# Nanobody design against a bacterial DsrE family protein

Target, a bacterial DsrE family protein: MISLFLFFILPSFSFAQTSKNLTTASPKDTLVVLWTSGDVEVAEKVALMYTHAAAKNKWFDKVILIVWGPSANLLANNEKLQEKIKSMIADGIHVQACIVCANSYGVAGKLKELDIEVLGMGKPLTAYLKKGYSQLTF

Starting nanobody, numbered sequentially along the chain: QVQLQESGGGLVEAGGSLRLSCLGSGLISSVHAMGWFRQAPGKEREFVASISSIGGRTNYADSVKGRFTISRDNAKNTVYLQMSSLKPEDTAVYYCAGRTLLDELVWGQGTQVTVSS

All structures and effects described here are predictions, and none rests on a binding measurement.

## Leu101Tyr

Leu101Tyr, in CDR3, is predicted to impair binding relative to the parent, the best design so far. The leucine rests against target strand residues Lys62, Ile64 and His94. The candidate cannot be placed reliably, so tyrosine's contacts are unknown, but its rigid, polar-tipped ring may fit this surface less well.

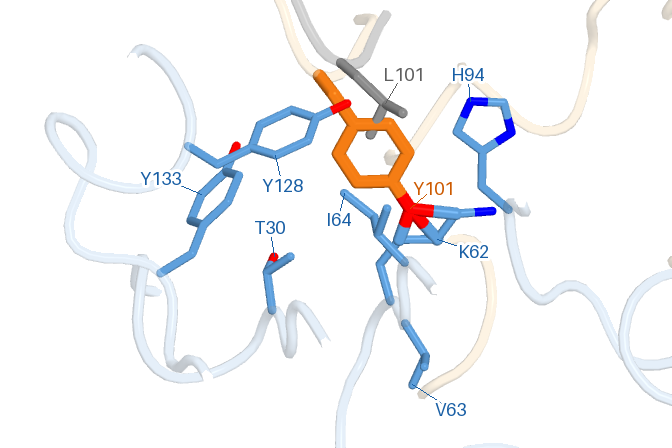
Leu101Tyr near target Lys62, Ile64 and His94, with the old side chain gray, the new one orange and target residues blue. The close-ups each come from a single predicted structure, whose polar contacts are dashed; a bond that most other predictions lack is treated as absent in the text.

## Gly98Asn

The Gly98Asn candidate is a poorer predicted binder. This CDR3 glycine only grazes target Leu22, and asparagine leaves the binding mode uncertain. There may be little room for a side chain, or the loop may need glycine's backbone freedom.

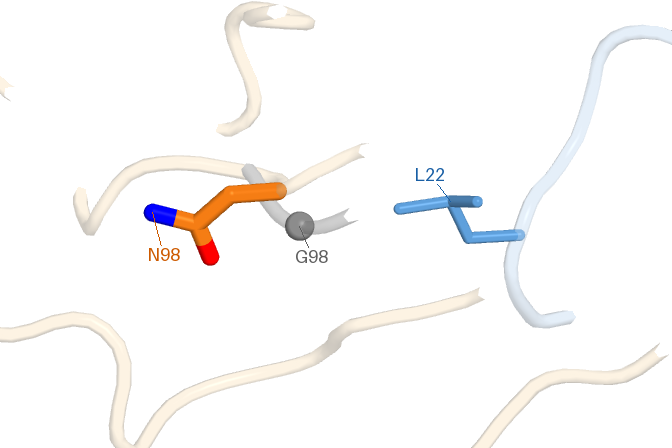
Gly98Asn beside target Leu22.

## Gly98Lys

Gly98Lys underperforms in silico. Lysine finds no lasting partner in place of glycine's faint contact with target Leu22, and the nanobody shifts. Binder Arg99 and Leu101 gain hydrogen bonds, but Ala33 leaves target Leu22 and Ser52 leaves target Asp61. The added side chain seems to unsettle its surroundings.

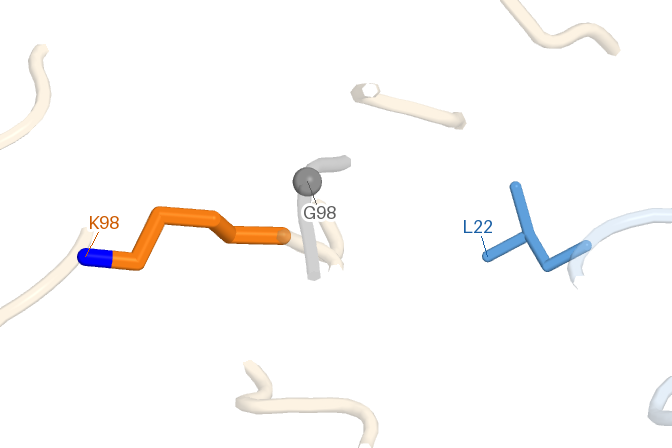
Gly98Lys beside target Leu22.

## Arg57Tyr/Asp103Lys

Arg57Tyr/Asp103Lys is predicted to be very harmful. In the parent, CDR2 Arg57 forms salt bridges with target Asp29 and Asp61, and CDR3 Asp103 forms one with target Lys131. The candidate has no dependable binding mode. Removing one charge and reversing the other could each explain this, and their effects cannot be separated.

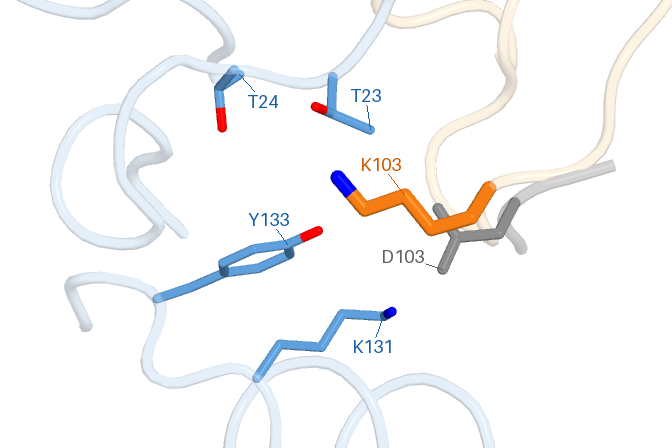
Asp103Lys near target Lys131 and Tyr133, with the candidate laid onto the parent's pose.

## Gly35Pro

With Gly35Pro, predicted binding is greatly reduced. The glycine, at the end of CDR1, lies at the edge of contact with target Leu22, and the proline candidate finds no convincing placement. Proline restricts the backbone and removes its amide hydrogen, so it may distort the nanobody itself.

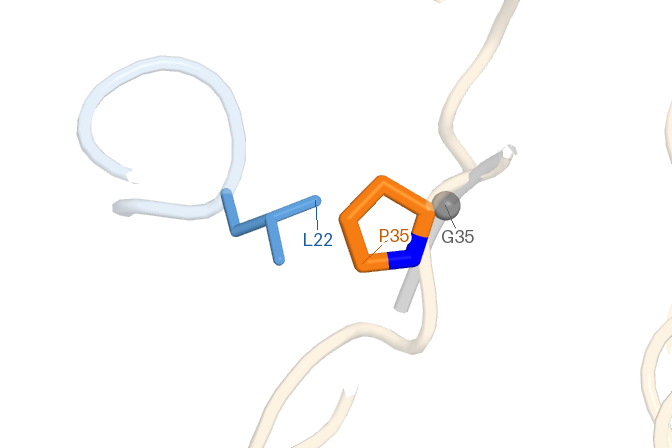
Gly35Pro beside target Leu22, with the candidate laid onto the parent's pose.

## Ser30Asp/Gly56Phe

Ser30Asp/Gly56Phe is a much poorer predicted binder. CDR1 Ser30 makes a backbone hydrogen bond with target His94, while CDR2 Gly56 just brushes target Lys58. The new complex is too uncertain to interpret, and either the added charge or a large ring in place of glycine could be responsible.

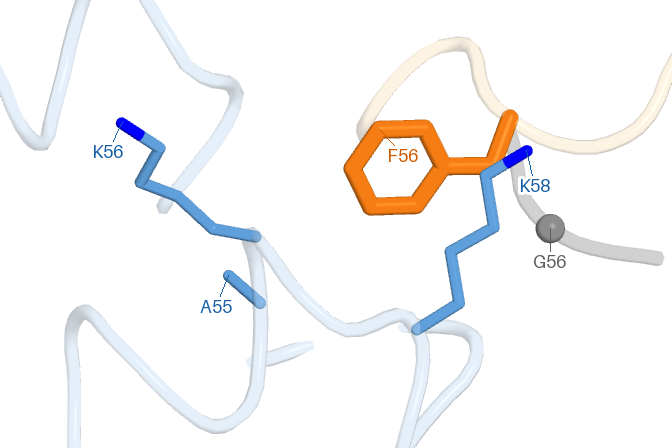
Gly56Phe near target Ala55, Lys56 and Lys58.

## Val31Phe

Val31Phe, in CDR1, is predicted to improve binding and becomes the parent. Valine has no consistent target contact, whereas Phe31 forms a backbone hydrogen bond with target Lys62. Binder Ser30 and Ala75 lose their bonds to target His94 and Ala90, respectively. The ring shows no packing against the target, so it may help indirectly by shaping the loop.

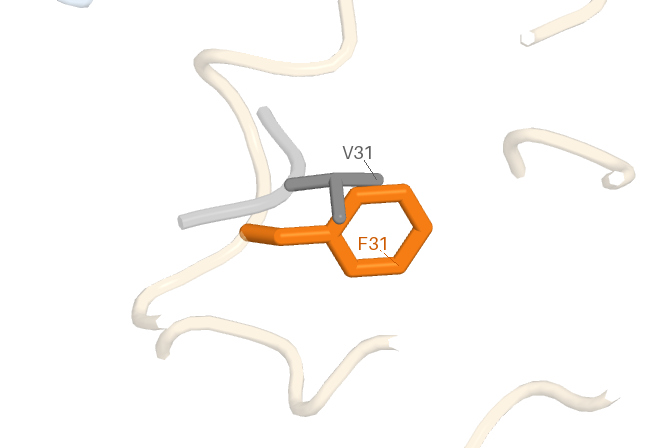
Val31Phe, with no target residue close enough to be drawn.

## Ile28Thr/Ser52Arg

Ile28Thr/Ser52Arg outperforms the parent in silico, and both changes are carried forward. In CDR1, Thr28 hydrogen-bonds to target Glu117, where isoleucine had no regular partner. In CDR2, Arg52 turns serine's simple contact with target Asp61 into a salt bridge.

The nanobody also repositions. Its Ser29 and Ser30 bond to target Glu117 and its His32 settles against target Ala25, while the backbone bonds from binder Ser29 and Phe31 to target Lys62, and from binder Ser53 to target Asp61, disappear. Both new side chains suit acidic partners, but neither can be credited alone.

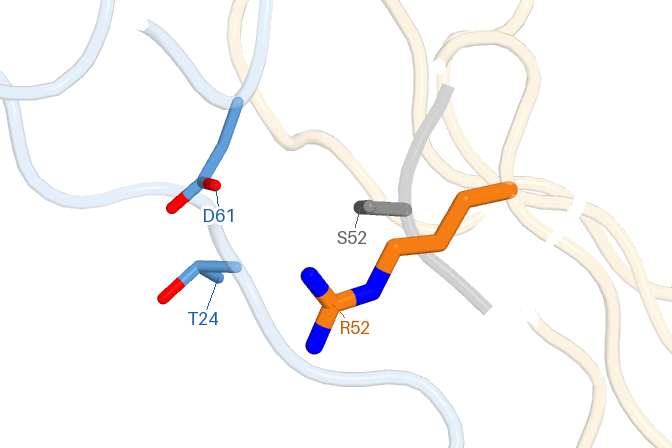
Ser52Arg near target Asp61 and Thr24.

## Ser53Asp/Leu102Ser

Predicted binding falls sharply with Ser53Asp/Leu102Ser. CDR2 Ser53 hydrogen-bonds to target His94 and the backbone of target Gly92, and CDR3 Leu102 lies against target helix residues Ala127, Tyr128 and Lys131. No trustworthy complex emerges. Aspartate cannot donate a hydrogen bond as serine's hydroxyl does, and serine offers little of leucine's nonpolar surface, so either change could be costly.

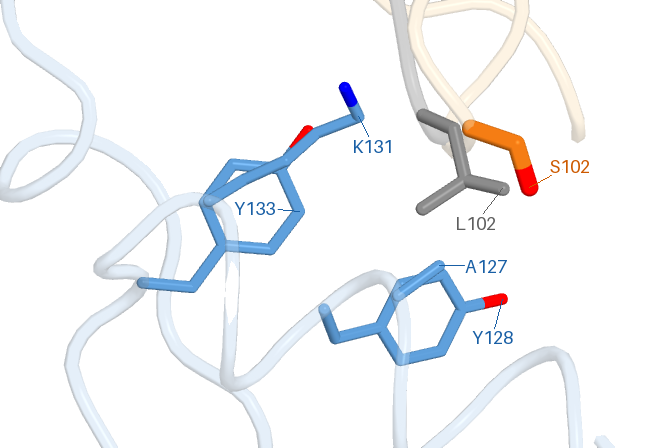
Leu102Ser near target Ala127, Tyr128, Lys131 and Tyr133.

## Ser53Asp/Thr100Ile

Ser53Asp/Thr100Ile also underperforms badly in silico, with its position on the target unresolved. It replaces the serine that bonds to target Gly92 and His94, along with a CDR3 threonine that hardly reaches target Lys62. Ser53Asp is shared with the previous candidate, which makes it a suspect, although it is never tested alone.

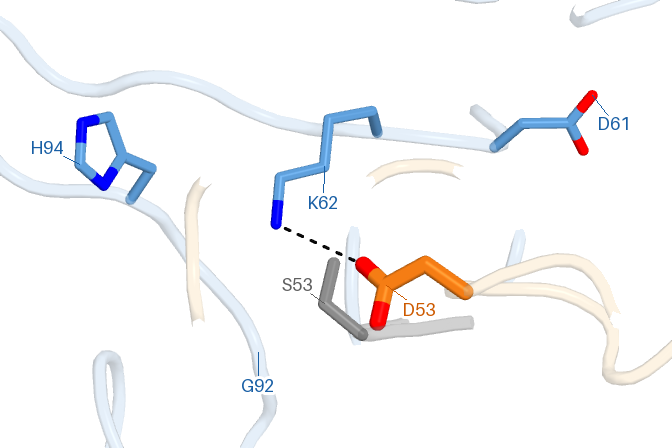
Ser53Asp near target Asp61, Lys62, Gly92 and His94.

## Asp103Thr

Asp103Thr is predicted to impair binding severely. In this parent, the aspartate forms a salt bridge with target Lys62, bonds to the backbone of target Ala25 and touches target Thr24. Threonine instead contacts and hydrogen-bonds to target Lys131, and binder residues 28 to 30 lose their bonds to target Glu117. The negative charge appears to help hold the wider interface in place.

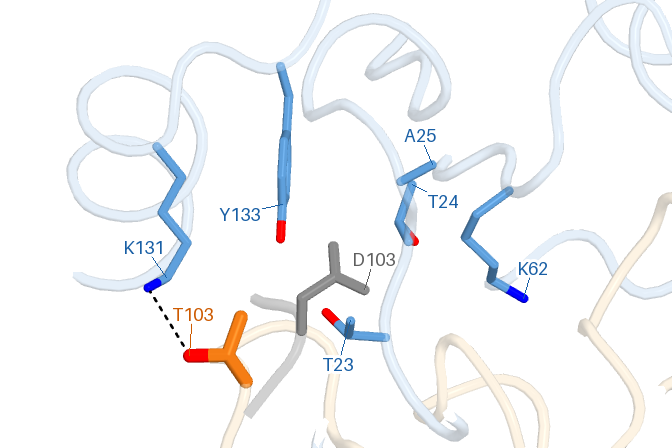
Asp103Thr among target Thr24, Ala25, Lys62 and Lys131.

## Leu102Ala/Asp103Thr

The Leu102Ala/Asp103Thr candidate is a far poorer predicted binder and has no reliable orientation. It shortens the side chain lying against target Ala127, Tyr128 and Lys131, and removes the charge that pairs with target Lys62. Asp103Thr is already very damaging alone, so the alanine's share is unknown.

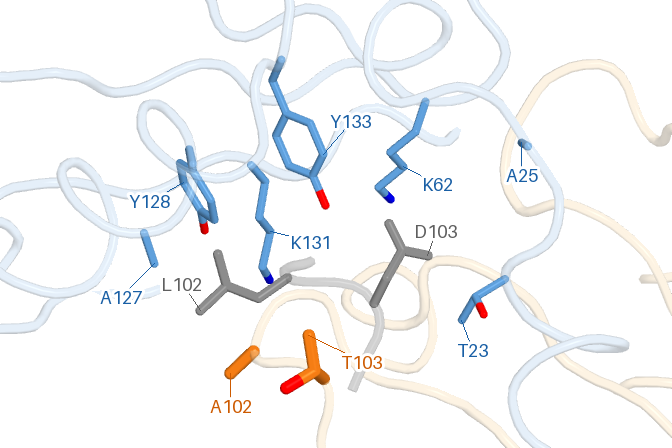
Leu102Ala/Asp103Thr near target Ala25, Lys62, Ala127, Tyr128 and Lys131.

## Phe31Met/Arg99Ser

Phe31Met/Arg99Ser leaves predicted binding about unchanged, and the parent stays. Methionine, like phenylalanine, only skims target His94. In CDR3, Ser99 keeps arginine's contact with target Leu22 and the hydrogen bond to its backbone, but loses target Thr24. Binder Arg52 and Asp103 gain bonds to the same target loop, which may offset small losses elsewhere. A positive charge at 99 seems dispensable in this combination.

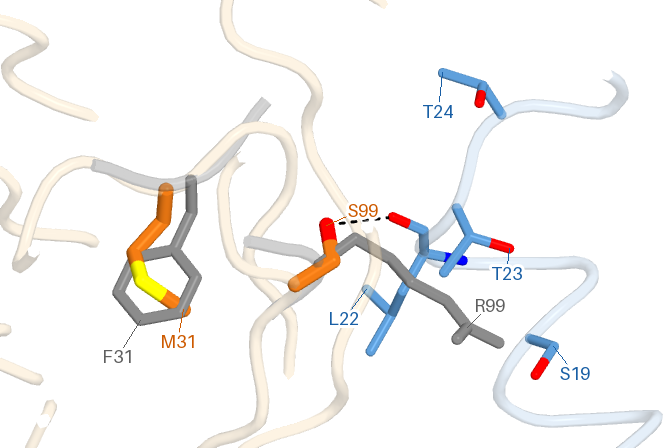
Phe31Met/Arg99Ser with target Ser19, Leu22, Thr23 and Thr24.

## Gly35Leu

Gly35Leu is predicted to be strongly harmful. Leucine makes no sustained target contact, where glycine grazed target Leu22. The nanobody moves, gaining framework contacts but losing the bonds from its Thr28 and Ser29 to target Glu117. Together with the proline result, this suggests that the position has little tolerance for anything larger than glycine.

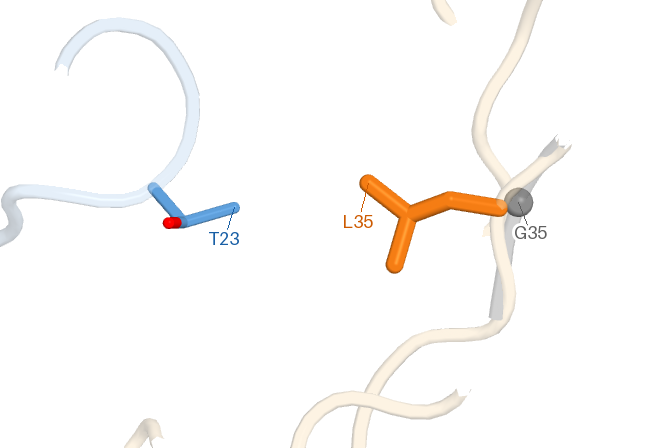
Gly35Leu near target Thr23, with the parent laid onto the candidate's pose.

## Arg99Asp

With Arg99Asp, predicted binding is reduced. Aspartate touches target Leu22 and Thr23 but lacks the hydrogen bond to the Leu22 backbone that both arginine and serine make. Binder Thr28 also loses its bond to target Glu117. Position 99 may need a side chain able to donate a hydrogen bond, or may simply be a poor place for a negative charge.

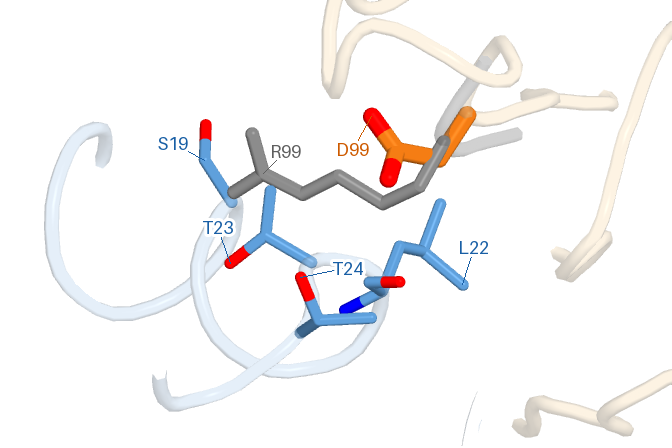
Arg99Asp near target Ser19, Leu22, Thr23 and Thr24.

## Gly98Phe

Gly98Phe underperforms the parent by a wide margin in silico. The ring finds no stable partner to replace glycine's slight contact with target Leu22. As the nanobody shifts, its Ile54 gains contacts with target Ile89 and His94, but its Thr28 and Ser29 release target Glu117. Polar, charged and aromatic replacements all fare poorly here, pointing to a need for glycine's size or flexibility.

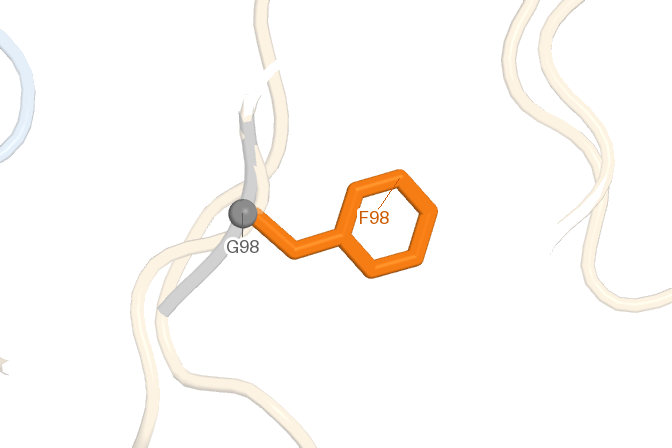
Gly98Phe, with the parent laid onto the candidate's pose and no target residue close enough to be drawn.

## Gly35Leu/Ser50Phe

Gly35Leu/Ser50Phe is a much poorer predicted binder. Leu35 again makes no steady contact, and CDR2 Phe50 only brushes target Leu22, where serine brushed both Asn21 and Leu22. The binding mode changes, and binder residues 28 to 30 lose their bonds to target Glu117. Gly35Leu alone causes a large decline, so Phe50 cannot be judged beyond its failure to compensate.

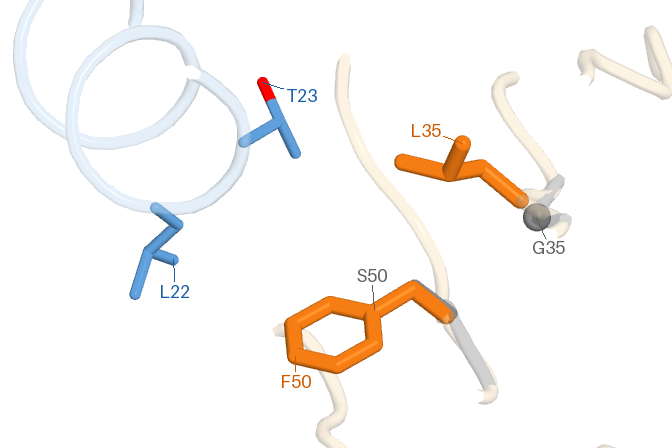
Gly35Leu/Ser50Phe near target Leu22 and Thr23, with the parent laid onto the candidate's pose.

## Phe31Tyr

Phe31Tyr is predicted to be harmless but brings no clear gain, so the parent is kept. Either ring makes only marginal contact with target His94, and the added hydroxyl finds no target partner. Binder Thr28 loses its bond to target Glu117, which suggests that this bond alone is not essential.

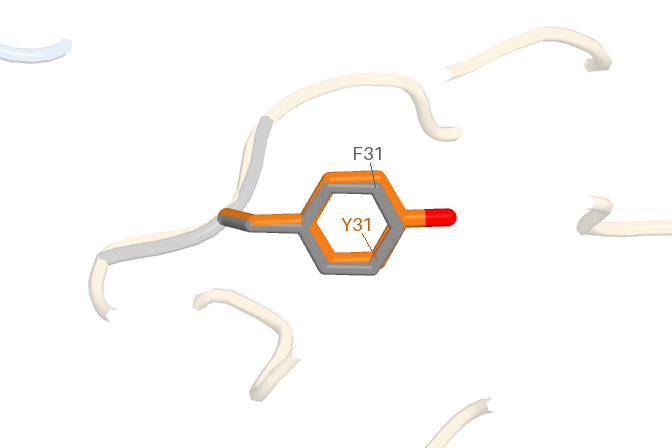
Phe31Tyr, with no target residue close enough to be drawn.

## The best design

The best design carries Ile28Thr/Val31Phe/Ser52Arg. It is a far better predicted binder than the starting nanobody, and its interface is modelled with confidence.

Its sequence: QVQLQESGGGLVEAGGSLRLSCLGSGLTSSFHAMGWFRQAPGKEREFVASIRSIGGRTNYADSVKGRFTISRDNAKNTVYLQMSSLKPEDTAVYYCAGRTLLDELVWGQGTQVTVSS

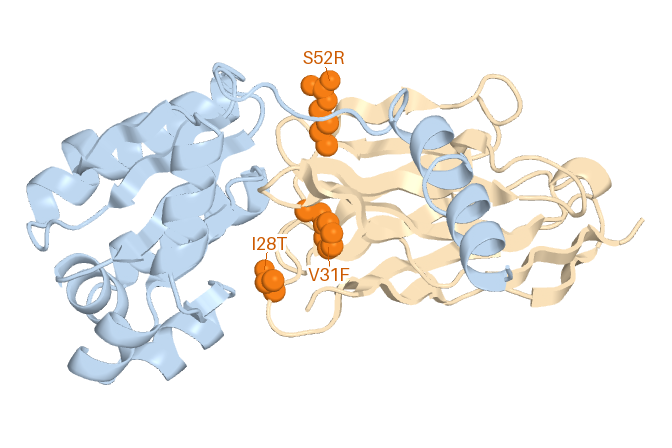
The whole final complex, with the target pale blue, the binder pale orange and side chains that differ from the start as orange spheres.

## What the predictions favor

The predictions favor complementary charges at the target's neighboring Asp61 and Lys62, supplied by binder Arg52 and Asp103. The case for Asp103 is the stronger, since replacing it alone greatly reduces predicted binding. They also favor small hydroxyl-bearing residues at binder positions 28 to 30, whose side chains and backbone bond to target Glu117. Ser53 plays a similar role at target Gly92 and His94, and position 99 appears to prefer a donor for the target Leu22 backbone.

Aliphatic side chains carry much of the packing. Binder Leu101 meets target Ile64, His94 and Tyr128, and Leu102 covers target Ala127, Tyr128 and Lys131, though it is only tested alongside other changes. Binder Ile54 sits against target Ala55, Lys62, Val63 and Gly92, while framework Phe37, Phe47 and Trp107 meet the target's Phe15 to Asn21 stretch; these binder positions are untested. Position 31 benefits from phenylalanine over valine and also accepts tyrosine, or methionine when paired with Ser99.

The predictions argue against tyrosine at binder position 101, aspartate at 99 and possibly 53, and loss of the negative charge at 103. Most consistently, they favor keeping binder Gly35 and Gly98. Both hardly touch the target, yet every replacement tried reduces predicted binding.